Designing a minibinder for an Asp23 family protein from Eubacteriales

Target sequence: MSNIDTSSGNIMIEDQVIVGYVTEEVQKIEGVSRMLSSISDSFSKNILGRDSGMNGVRITRDGNNITINIHIIVYYGINIPKISYEIQGAVKQTVEEYTGLTVDAVNIGIEGIDREK

Starting binder: SNSRKFTEAEEDFAFLVAANIYLKTTPWFEGDDEERAEIIEEAKEAMKRFAKKYAPDLTKAQLIEIVSELAEEQFEDDPEAFEEFMEEFLEALQ

Computed backbone of the complex, before any changes:
């Protein structure tokens, strides 16, 4: 475990690790086609100028508490209640287990549809 | 179904709208009521721009028809959840 250096460099490294955990878990979920890698074709388009984050994942932190915002592309007609429950549970469990942080929310945006299913 | 009433773009748009309305009303959404209302209003404006570009011929009644069919399937065994979702969806369309 690296020394607790509160410089922004250590915090940025930890966020990149969290993004990796989130991305890996989300891509396992049946019905998820891919993470959003470009926001130019997003349905919601970031109308507030907000960034969709690294690989479709944006972390917001307040001390030991985090909010995770996930932007994905899914296959048409998948069961949204089921997939959202699976994503939220898996992401919360994995992130809290590996980092010890408290996940306050996992917010999901569907940004596009694929028809290869 | 061989009875296709809508283009794929119209169906994709309807599915995206329904999915994001559902996700904004889930228990994992964090924010106060005022912030949530602002997000919903901005999503409505984005939906209008997206509809003009990708589904210009889709009426509100047609959107409701597509979404109702999708929701019936997705909440097949939970009629209370279906009704709750449709109420939130119809409210968001106003």

All the structures and effects described here come from computer prediction, not measurement.

1. Does changing the binder's L to V at position 23, F to V at 50 and F to H at 75 compromise recognition of the target? Prediction: yes, recognition suffers, so the starting design remains the current lead. In helix 1, L23 lies against target I80, I108 and I110, while the shorter valine reaches only I108. V50 trades target F43 for I47, and H75 keeps target P81. Poorer coverage of the isoleucines is a plausible cause, though no change is tested alone.

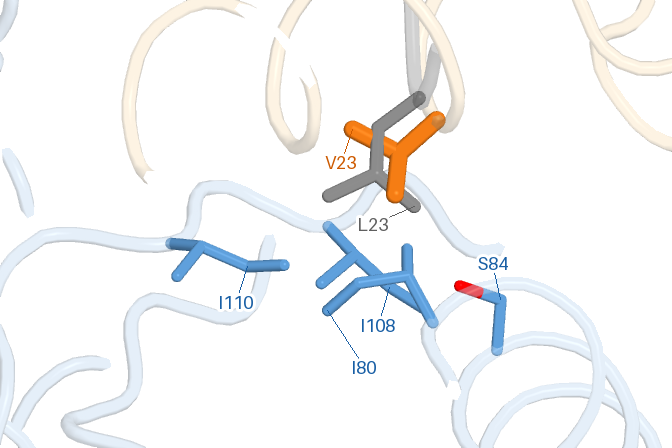
L to V at position 23 beside target I80, I108 and I110, with the old side chain gray, the new one orange and target residues blue. Here and below, any dashes link polar atoms that lie close in one sampled model; the text follows the consensus of the predictions, so the two can differ.

2. Should L to A at position 16 with A to V at 18 be avoided? Prediction: no, the pair boosts binding and becomes the current lead. Both lie in helix 1. Alanine gives up leucine's contacts with target F43, I110 and G112, keeping only I113, while V18 newly grazes target I80. The contacts shrink overall and do not readily explain the gain.

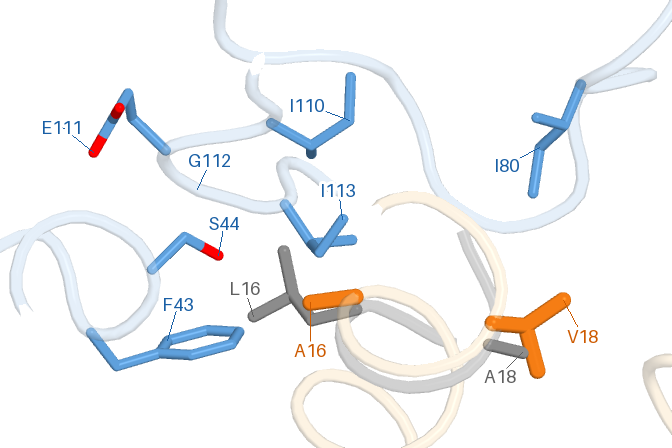
L to A at position 16 and A to V at 18, with target F43, I80, I110 and I113.

3. Is L to M at position 23 likely to strengthen binding? Prediction: yes, and methionine is carried forward. In the current lead, leucine touches target S84, I108 and I110. Methionine keeps these and adds I80, while binder Y22 gains target S84. A longer, flexible nonpolar chain probably fits this spread of isoleucines better.

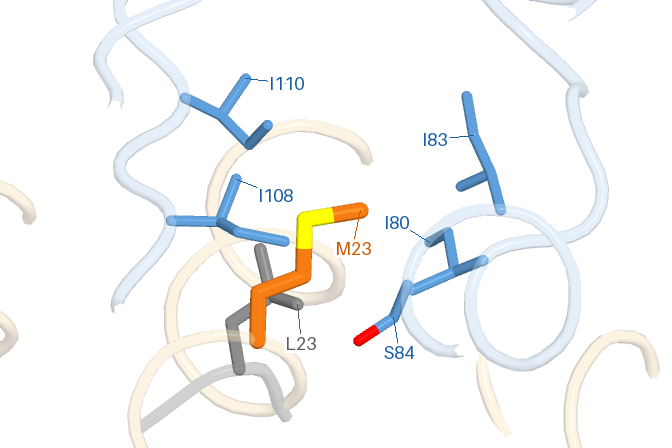
L to M at position 23, with target I80, S84, I108 and I110.

4. Would a variant with F to Q at position 15 and K to R at 24 be preferred over the current lead? Prediction: no, the lead binds better and is retained. In helix 1, F15 covers target Y76, G77, I78, I80 and I113. Glutamine keeps Y76 and I113 and hydrogen-bonds to the target backbone at Y75 and G77. R24, like the lysine, only brushes target I108 and G109, and now H71 too. This round cannot separate the two effects.

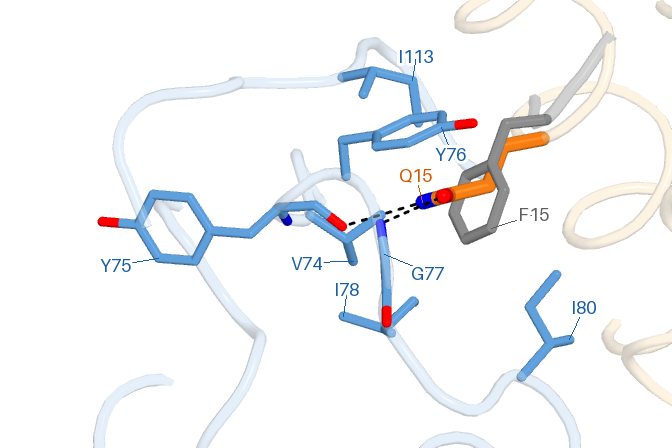
F to Q at position 15, with target Y75, Y76, G77 and I113.

5. Imagine the current lead with E to R at position 11, W to N at 28 and E to A at 30. How would its affinity compare? Prediction: roughly unchanged, and the lead stays. R11 still rests on target Y76 but loses the salt bridge to target R115; binder E8 forms one, perhaps compensating. In the binder's loop, W28 lies against target Q88 and K92, whereas asparagine only skims Y85 and Q88. Position 30 remains marginal, near target D104.

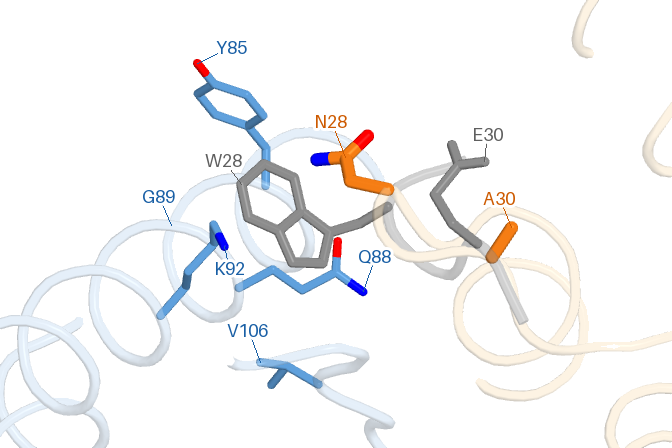
W to N at position 28 and E to A at 30, with target Y85, Q88 and K92.

6. Do F to V at position 15, Y to F at 22 and F to G at 75 leave binding intact? Prediction: no, they impair it severely and are dropped. The original rings cover target Y76 to I78, I80, P81, S84 and I113. The variant cannot be placed reliably on the target, so its contacts are unknown. Removing two rings and a hydroxyl together may strip away too much of the binding surface.

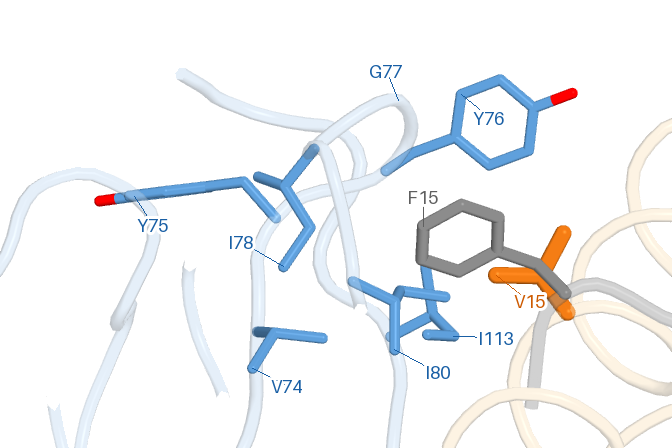
F to V at position 15, with target Y76, I78, I80 and I113.

7. Does combining E to D at position 8, I to M at 39 and Q to R at 74 compromise recognition? Prediction: yes, and the current lead stands. D8 stays against target R115, and position 39 remains at the fringe near target N107. The clearest loss is in helix 3, where Q74 hydrogen-bonds to the target backbone at I78 and I80. Arginine merely grazes G77 and I78, which may explain the decline.

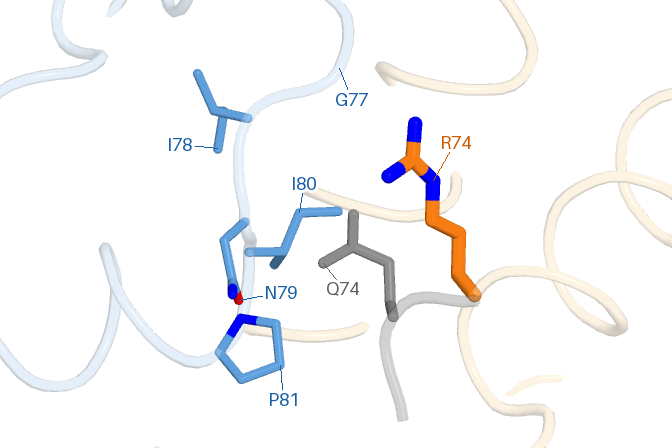
Q to R at position 74, with target G77, I78 and I80.

8. Should F to Q at position 15, on its own, be avoided? Prediction: not necessarily; it is neutral, and the lead keeps phenylalanine. Glutamine again bonds to the target backbone at Y75 and G77, apparently offsetting the lost nonpolar contact with I78 and I80. This points to R24, alone or with Q15, as the trouble in round 4.

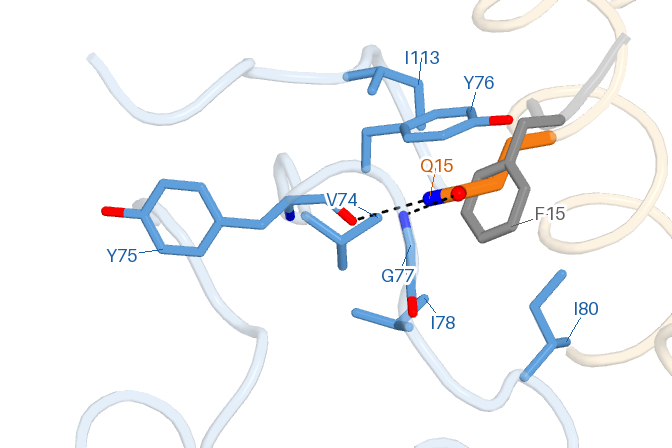
F to Q at position 15, with target Y75, G77, I78 and I80.

9. Is E to Q at position 8 with Q to D at 74 likely to strengthen binding? Prediction: no, it weakens it greatly, and neither change is kept. Q8 still touches target R115. D74 makes no lasting contact, and neighbouring binder F75 loses target P81. Aspartate is shorter than glutamine and has no side-chain NH to offer a backbone carbonyl, so position 74 is the likelier cause.

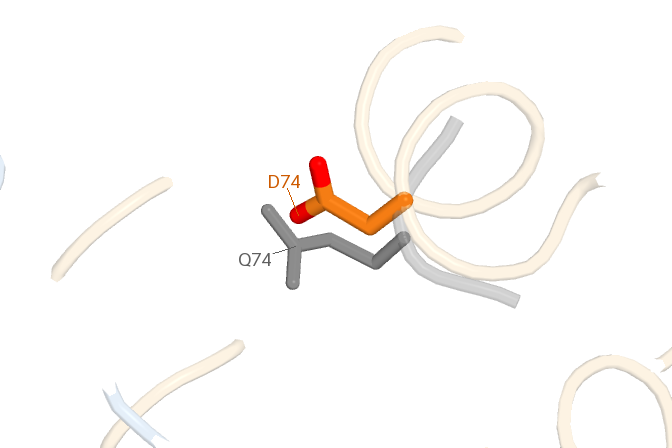
Q to D at position 74, with the old binder laid onto the new pose and no target residue close enough to draw.

10. Would a variant with E to I at position 8, T to S at 26 and Q to M at 74 be preferred for engaging the target? Prediction: no, the current lead binds better and stays. I8 makes only glancing contact with target R115, and S26 loses threonine's hydrogen bond to target Q88. M74 still touches target I80 but loses both backbone hydrogen bonds. Any of these losses could contribute.

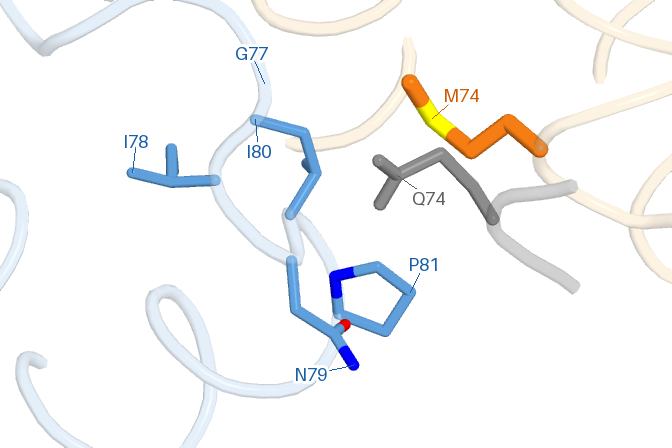
Q to M at position 74, with target I78, N79 and I80.

11. Suppose the current lead takes F to Q at position 15, P to G at 27 and L to R at 63. How would its affinity compare? Prediction: higher, and this becomes the current lead. Q15 touches target Y76 and I113 and bonds to the G77 backbone. Position 63, in helix 3, stays out of contact. At the end of helix 1, P27 has no stable contact, but G27 forms a backbone-to-backbone hydrogen bond with target V106, and binder F29 forms another with D104. Glycine has the flexibility and backbone NH that proline lacks, which may let this segment pair with the target's strand, though the change is not isolated.

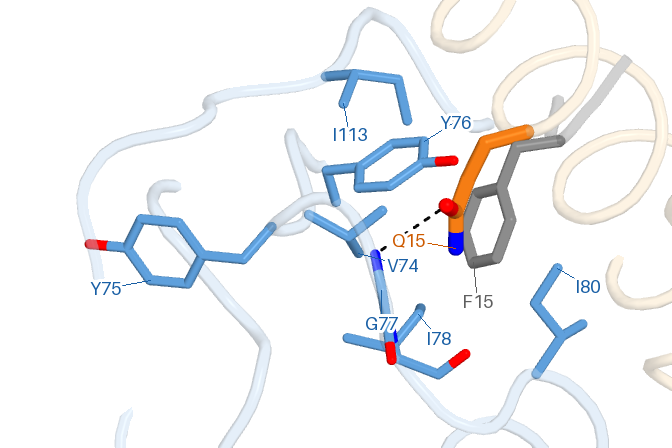
F to Q at position 15, with target Y76, G77 and I113.

12. Does E to W at position 34 leave binding intact? Prediction: yes, essentially untouched, and the lead is unchanged. Neither residue at this helix 2 position contacts the target consistently, so the large ring seems to have nothing to bind.

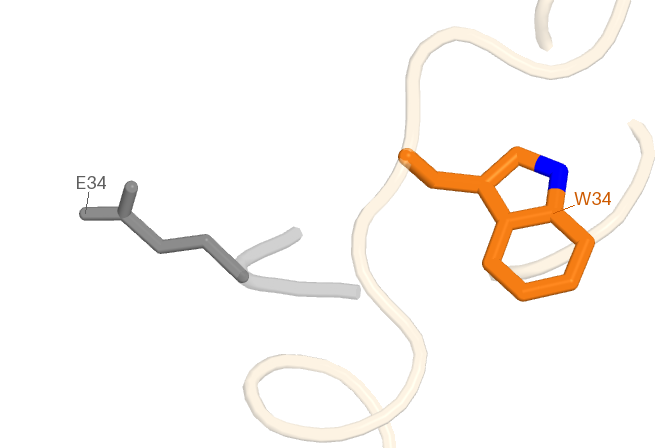
E to W at position 34, with the old binder laid onto the new pose and no target residue near enough to show.

13. Does E to R at position 34 compromise recognition? Prediction: no, recognition is about the same, and glutamate stays. Arginine also finds no steady partner on the target. Tolerance of both added bulk and reversed charge suggests this position lies outside the interface.

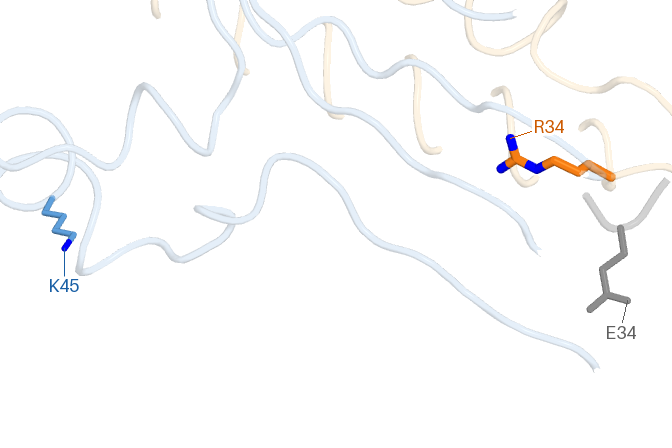
E to R at position 34, with target K45.

14. Should Q to M at position 74, by itself, be avoided? Prediction: yes, binding drops sharply, and the lead keeps glutamine. Methionine still touches target I80 but loses P81 and the hydrogen bonds to the I78 and I80 backbone. The two side chains are similar in size, so the amide is probably what matters. That also fits the declines in rounds 7, 9 and 10.

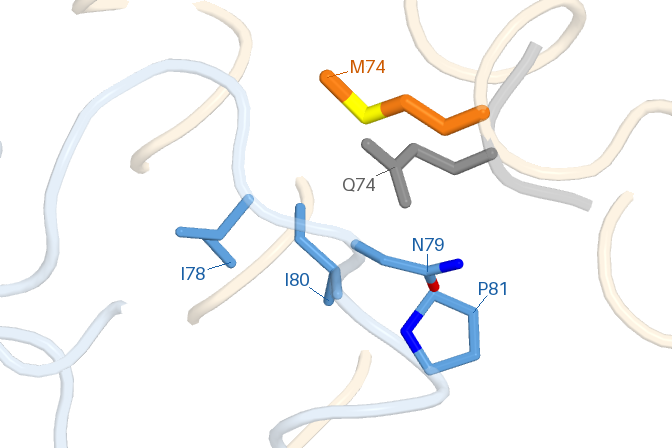
Q to M at position 74, with target I78, I80 and P81.

15. Is the combination of E to L at position 8, Q to R at 15 and F to V at 29 likely to strengthen binding? Prediction: no, it weakens it considerably and is set aside. L8 keeps its contacts with target R115. R15 moves its hydrogen bond from the target's G77 backbone to I78, and binder E11 loses target Y76 and R115. In the loop, F29 lies across target K92, D104, A105 and V106, whereas valine holds none of them. Losing that ring may be the main cost, though R15 could share responsibility.

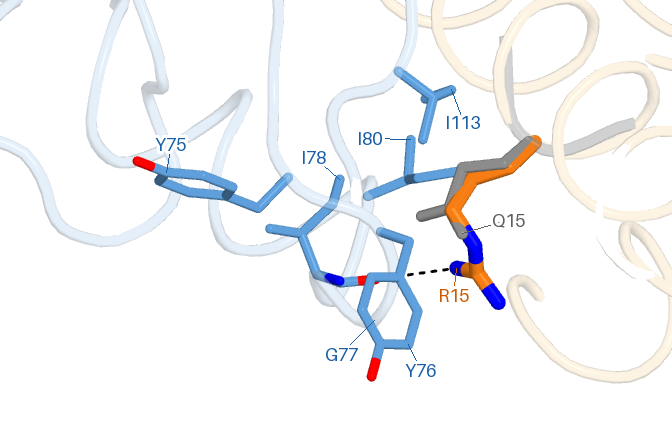
Q to R at position 15, with target Y76, G77, I78 and I113.

16. Would A to L at position 16 be preferred over the current lead? Prediction: no, neither binds better, so alanine stays. Leucine adds target I110 and G112 to the I113 contact, while binder Y54 loses its hydrogen bond to the I113 backbone. This tolerance hints that V18 supplied the gain in round 2, although the surrounding sequence has since changed.

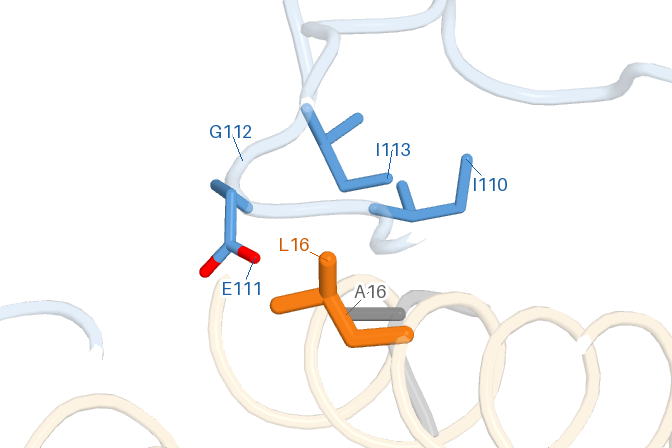
A to L at position 16, with target I110, G112 and I113.

The best design overall comes from round 11. It carries Q15, A16, V18, M23, G27 and R63, and is predicted to bind far better than the start, with a confidently modelled interface.

Final binder: SNSRKFTEAEEDFAQAVVANIYMKTTGWFEGDDEERAEIIEEAKEAMKRFAKKYAPDLTKAQRIEIVSELAEEQFEDDPEAFEEFMEEFLEALQ

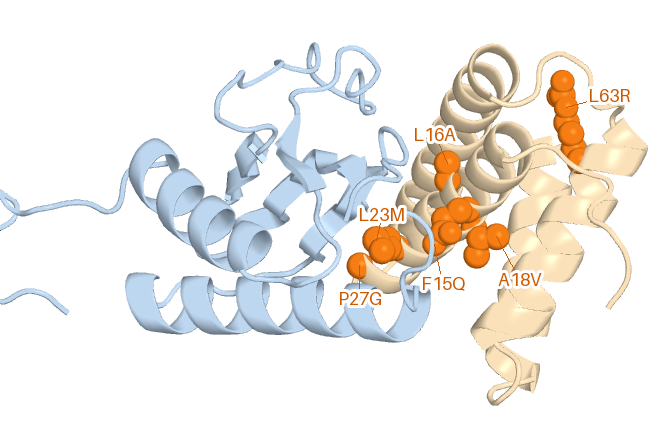
The final complex, with the target pale blue, the binder pale orange and side chains that differ from the start as orange spheres.

For this target, the predictions favor a helix that covers the nonpolar patch around I80, I108 and I110, using binder V18, A19, Y22 and especially a long, flexible M23. On one side, they favor glutamine at binder position 74, bonding to the target backbone at I78 and I80, with F75 against target P81. On the other, combined changes suggest glycine at 27 and an aromatic ring at 29 to engage target D104 to V106. Binder E11 and D12 meet target R115 in the final model, although E11 appears replaceable.

Binder position 15 accepts F or Q, position 16 accepts A or L, and position 34 is indifferent to the changes tried. The predictions argue most clearly against replacing Q74. With less certainty, since these changes come in groups, they also disfavor valine at 23 or 29, arginine at 24, and removing the rings at 15 and 75 together.